# A nanobody against a Neisseria STAS-like domain-containing protein

Target, the STAS-like domain-containing protein from Neisseria: MSDTVTLRIANYSNDPWGRNDEDNAKGLNGASFREKHLLPALEKSQTVIIDFNGLRDYLDSAFLGGVFVDLVKKNGFTYDQVRDRVKIHADFQYYPLTVGKILDLAESEQERLARLAQN

Starting nanobody, numbered sequentially along the chain: QVQLQESGGGLVQAGGSLRLSCAASGSISSSDPVGWYRQAPGKQRELVAAILDDGSIFYANSVKGRFTISRDNAANTVYLQMNSLKPEDTAVYYCNVLRRIRPGLLRDYWGQGTQVTVSS

All structures and binding effects here were computed, not measured, and may be mistaken.

## 1. F58S and L106D

The nanobody's F58, in CDR2, lay against target L97. Its L106, in CDR3, contacted target Y58, D60 and Y94 and formed a backbone hydrogen bond with Y58. With both swapped, the candidate scored far below the starting design.

No reliable binding pose emerged. Aspartate beside target D60 could be repelled, although the paired swaps left the cause open.

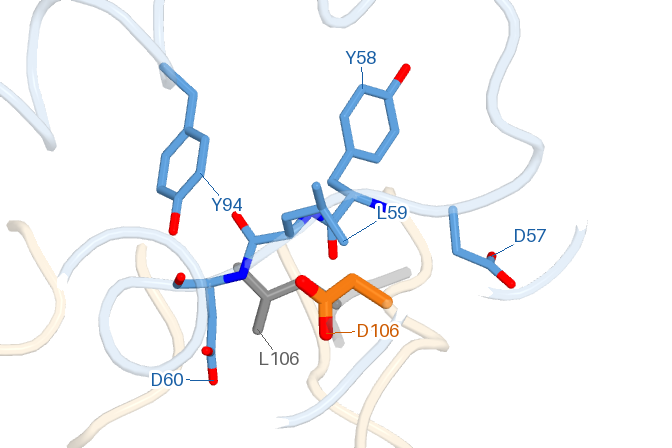
L106D laid onto the earlier pose near target Y58, D60 and Y94, with the old side chain gray, the new one orange and target residues blue. Throughout, dashed lines are the polar contacts of just the one model drawn; the text counts only contacts that most of the models share.

## 2. L52Y and L106K

This candidate replaced CDR2's L52, which touched target L97, and L106, which rested on target Y58, D60 and Y94. Predicted binding was sharply reduced.

Again the pose was uncertain. Lysine may have suited the two tyrosines poorly, or Y52 may have been too bulky.

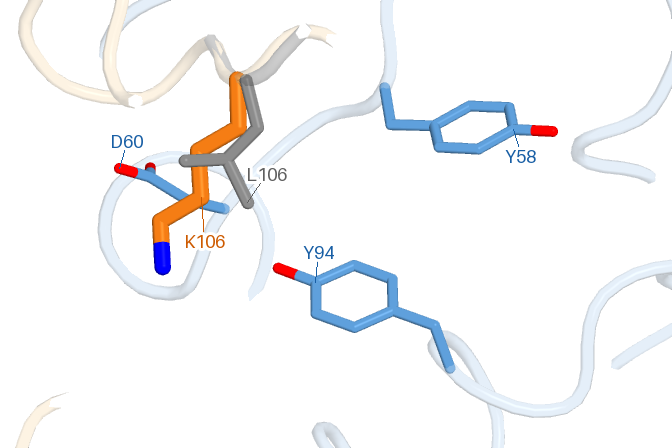
L106K with target Y58, D60 and Y94.

## 3. S56E

S56 in CDR2 only grazed target K101. With glutamate there, predicted binding was essentially unchanged, and the starting design was kept.

E56 lay against K101 without forming a salt bridge, so opposite charges in proximity apparently offered little.

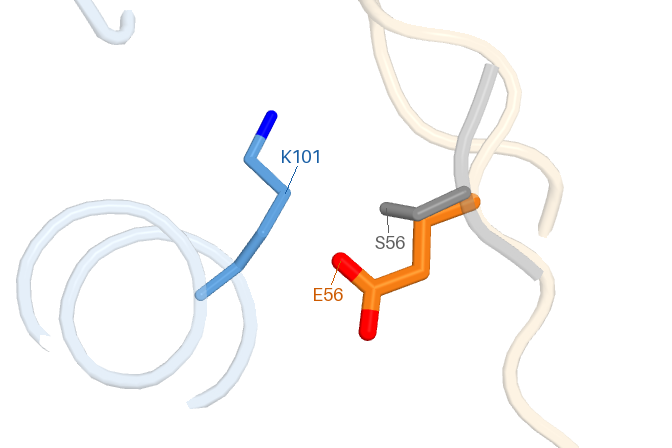
S56E with target K101.

## 4. G104M

G104 in CDR3 hydrogen-bonded through its backbone to target D60. The methionine candidate scored above the starting design and became the best design so far.

M104 spread across target W17, D23, D60 and A62, and nanobody N96 reached target F92. The D60 hydrogen bonds disappeared, as did the contacts of nanobody R102 and P103 with target W17, and P103's backbone bond to target G18. The surface covered by the long, flexible side chain probably outweighed these losses.

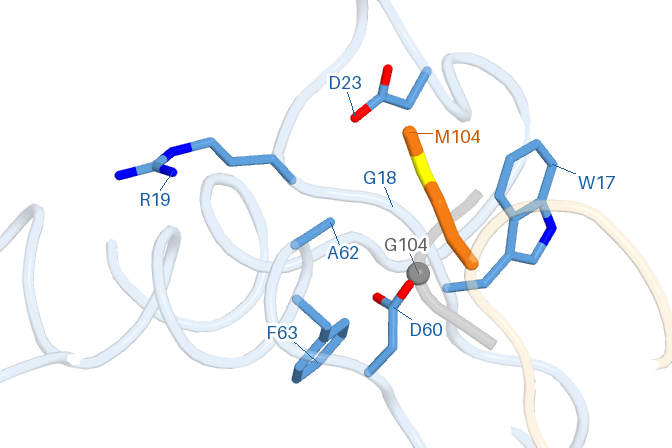
G104M with target W17, D23, D60 and A62.

## 5. R107A

R107 in CDR3 formed a salt bridge with target D57 while sitting near the like-charged target R56. Alanine scored far below the best design so far.

A107 held no lasting contact with the target. The salt bridge was probably worth more than any relief from repulsion.

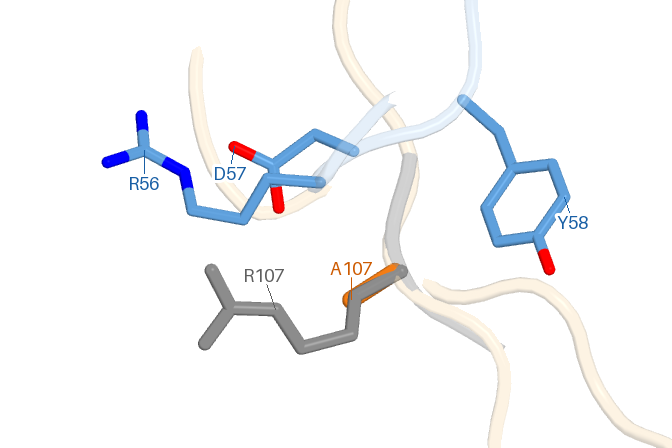
R107A with target R56, D57 and Y58.

## 6. L105Y

The nanobody's L105, in CDR3, nestled against target W17 and L59. Swapping it for tyrosine greatly reduced predicted binding.

Yet Y105 touched target D15, W17, D57, Y58 and L59, and hydrogen-bonded to D15 and the backbone of P16. These contacts did not explain the result, though fitting a large polar ring may have strained the loops.

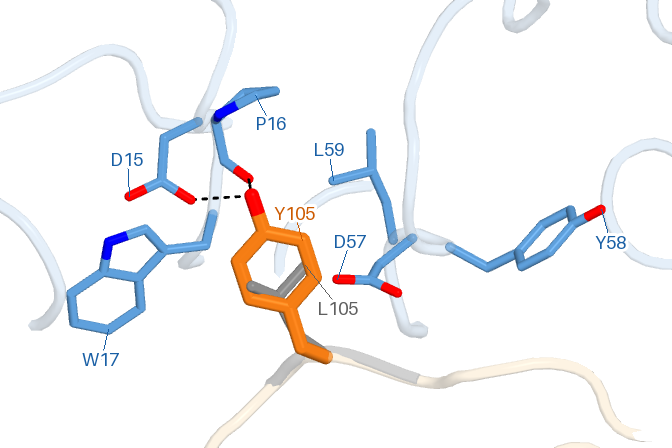
L105Y with target D15, P16, W17, D57 and L59.

## 7. L98F

L98 in CDR3 met three target aromatics, Y58, F92 and Y94. The phenylalanine candidate scored well below the best design so far, a large drop.

F98 kept both tyrosines but lost F92. A rigid ring may have fitted this cluster less well than leucine.

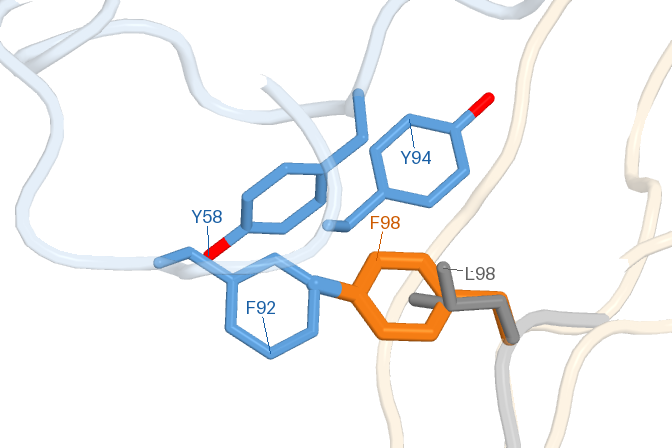
L98F with target Y58, F92 and Y94.

## 8. L106V

This swap shortened the nanobody leucine that lay on target Y58, D60 and Y94. Predicted binding was steeply reduced.

The candidate had no dependable pose. Since valine is also hydrophobic, leucine's reach and shape probably mattered; branching next to the backbone might also have disturbed the hydrogen bond to Y58.

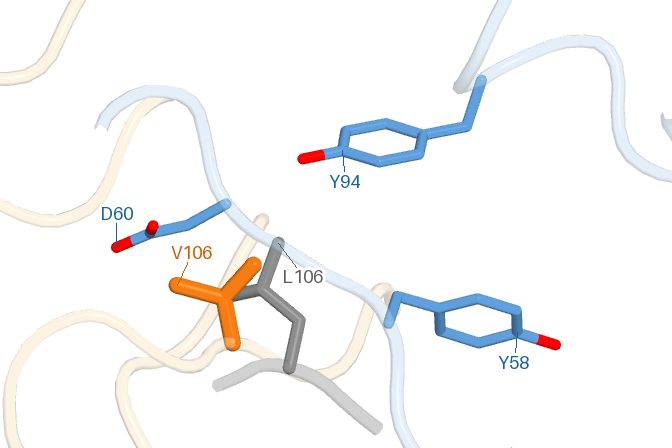
L106V with target Y58, D60 and Y94.

## 9. F58E

The nanobody's F58, resting on target L97, became glutamate. The candidate scored about level with the best design so far and was not adopted.

E58 still touched L97, presumably through its methylene groups, suggesting that this contact did not need a ring.

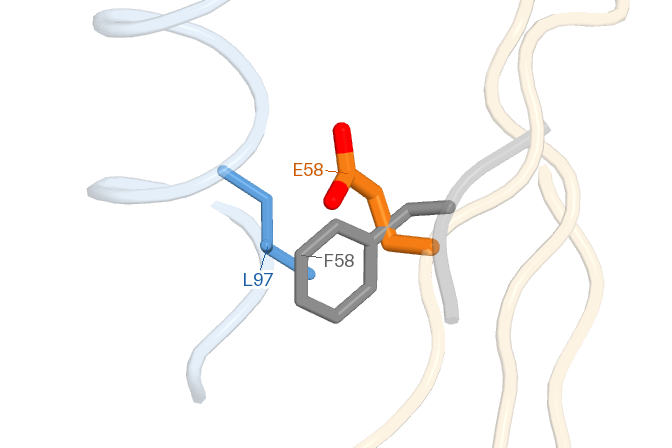
F58E with target L97.

## 10. P103I

P103 in CDR3 now only brushed target W17. With isoleucine in its place, predicted binding was reduced.

I103 came no closer to W17, and nanobody L106 lost its packing against target Y58. Proline may have helped by holding the loop in shape.

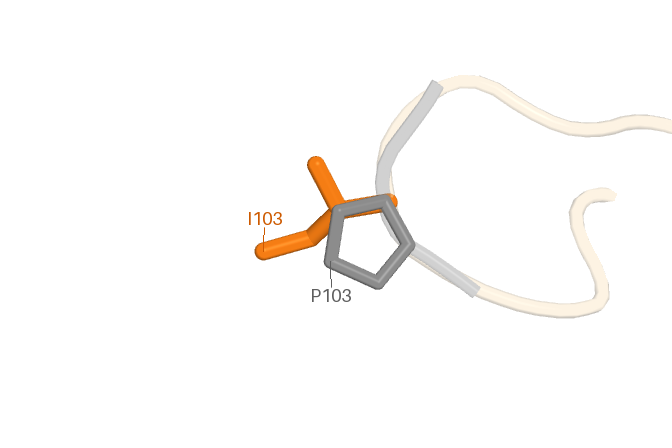
P103I, with no target residue near enough to be drawn.

## 11. F58H and D108Q

The nanobody's F58 touched target L97, while D108 in CDR3 lay against target Y58 and hydrogen-bonded to it. Together the swaps improved predicted binding, and both were carried forward.

H58 and Q108 made the same contacts as their predecessors, leaving the gain unexplained. Removing a negative charge near an aspartate-rich target surface might have helped, but neither swap was tested alone.

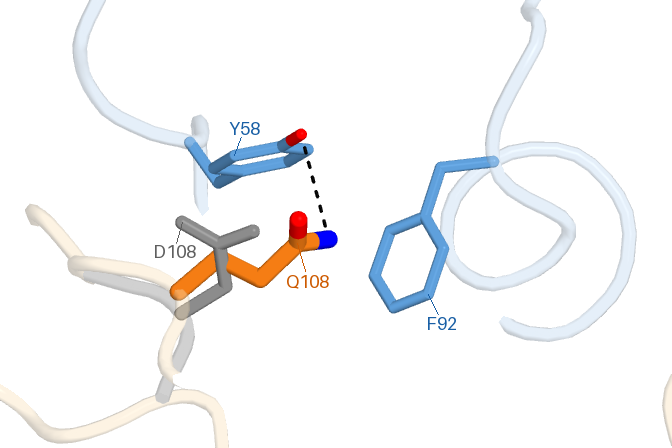
D108Q with target Y58 and F92.

## 12. N96Y

N96, at the base of CDR3, had no persistent target contact in the best design so far. The tyrosine candidate scored above that design and replaced it.

Y96 settled against target F92, and the nanobody's framework Y37 gained a hydrogen bond to the backbone of target Q93. The larger ring probably covered hydrophobic surface that asparagine reached only intermittently.

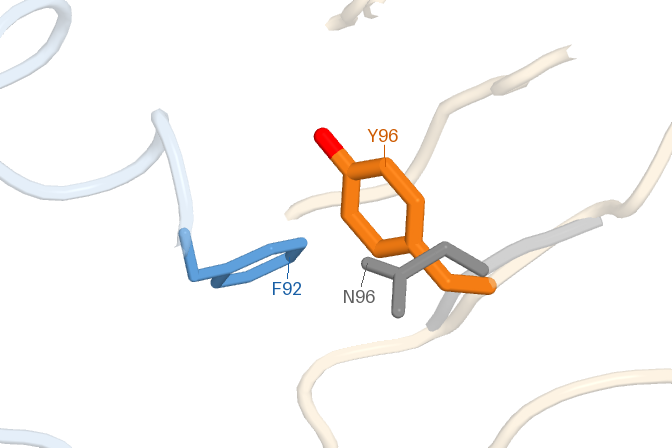
N96Y with target F92.

## 13. M104G

The nanobody's M104, spanning target W17, D23, D60 and A62, was returned to glycine. Predicted binding was reduced, so methionine stayed.

The backbone bonds to D60 reappeared, and nanobody R102, P103 and L105 regained W17, while L98 lost target Y58. Comparisons in both directions thus favored methionine, probably for its packing.

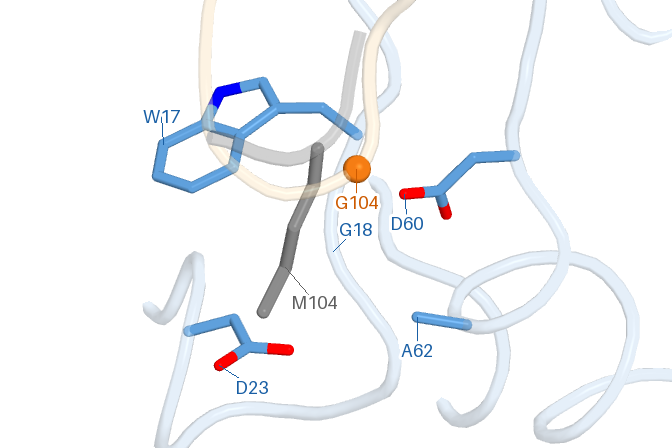
M104G with target W17, G18, D23, D60 and A62.

## 14. I101P and L106I

In CDR3, I101 made only glancing contact with target D57, whereas L106 lay on target Y58, D60 and Y94. The double swap scored far below the best design so far.

I106 preserved leucine's contacts, including the backbone bond, but P101 had no stable partner. Nanobody L105 gained target W17, while P33 lost target Y94 and L52 lost target L97 and K101. Either swap could have reshaped CDR3 and shifted the nanobody.

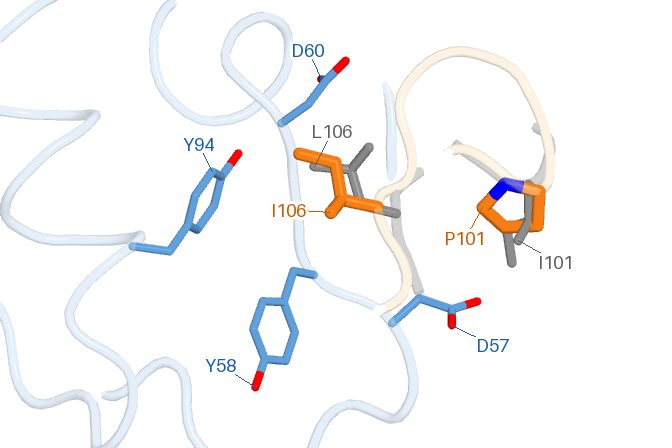
L106I and I101P with target D57, Y58, D60 and Y94.

## 15. D54Y and R100K

D54 in CDR2 lay against target K101, and R100 in CDR3 formed a salt bridge with target D60. Swapping both reduced predicted binding.

Y54 touched target S61, I102 and L105 instead. Nanobody D53 gained hydrogen bonds to target Y94 and the S61 backbone, and M104 reached target G18. K100, although still positive, lost the salt bridge, a plausible cause that could not be separated from the effect of Y54.

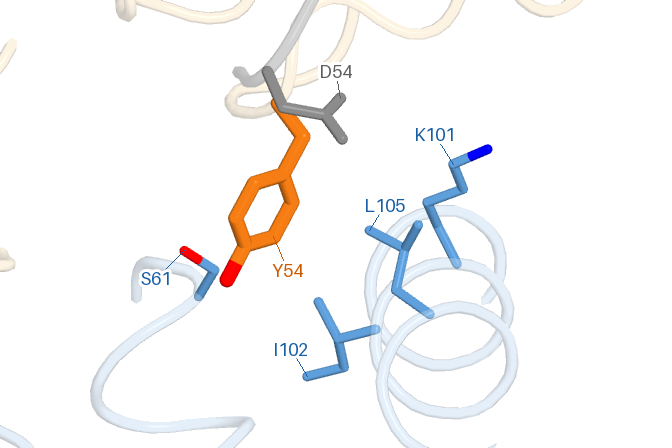
D54Y with target S61, K101, I102 and L105.

## 16. Y96A

The nanobody's Y96, set against target F92, was cut back to alanine. Predicted binding was strongly reduced.

A96 no longer held the target, and a new contact between nanobody Q108 and F92 did not compensate. Like the asparagine comparison, this suggested that F92 needed a large partner here.

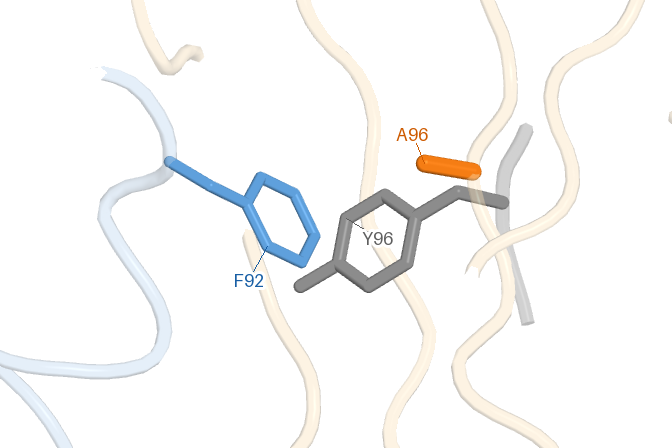
Y96A with target F92.

## 17. L98F

L98 still touched target Y58, F92 and Y94, now in a nanobody carrying H58, Y96 and Q108. Phenylalanine scored below the best design so far, though less drastically than before.

F98 retained all three contacts, but nanobody P33 lost target Y94. In both backgrounds, the extra bulk seemed to displace some existing packing.

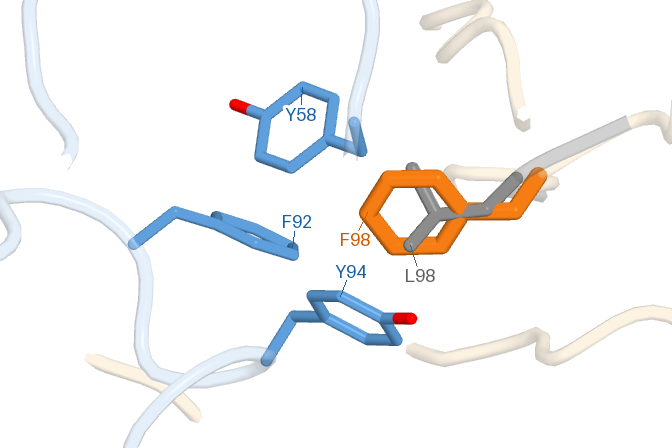
L98F with target Y58, F92 and Y94.

## What the predictions favored

The best design overall carried F58H, N96Y, G104M and D108Q. It scored far above the starting nanobody, with a confidently predicted interface.

Final sequence: QVQLQESGGGLVQAGGSLRLSCAASGSISSSDPVGWYRQAPGKQRELVAAILDDGSIHYANSVKGRFTISRDNAANTVYLQMNSLKPEDTAVYYCYVLRRIRPMLLRQYWGQGTQVTVSS

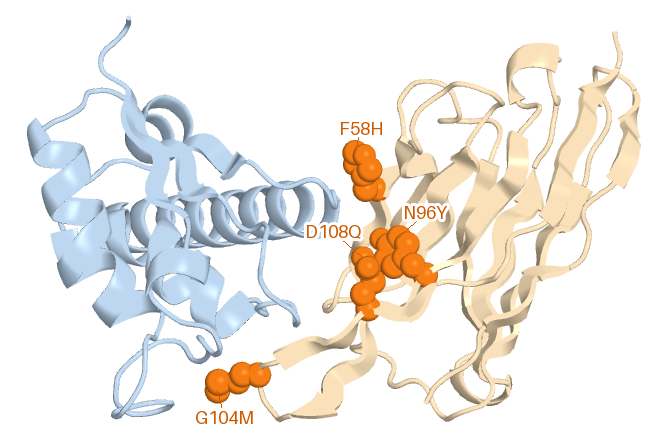
The final complex, with the target pale blue, the nanobody pale orange and the changed side chains as orange spheres.

The predictions favored closely fitted hydrophobic side chains around target Y58, F92 and Y94: leucines at nanobody positions 98 and 106, the latter also bonding backbone to backbone with Y58, and tyrosine at 96. Nanobody P33, Y37, Q108 and W110 surrounded this core, while L47, L52, D54 and H58 covered target Q93, L97 and K101.

Along the target's acidic loops, the preferred design placed arginines at 100, 102 and 107 against target D60, D15 and D57, respectively, though only R107 was tested alone. It also kept methionine at 104, across target W17 and A62, with proline at 103 and leucine at 105. Positions 56 and 58 were more tolerant, each accepting glutamate.

The predictions argued against aromatic rings at nanobody positions 98 and 105, shortening the side chains at 96, 104, 106 or 107, and removing the proline at 103. Additional contacts alone did not ensure better predicted binding.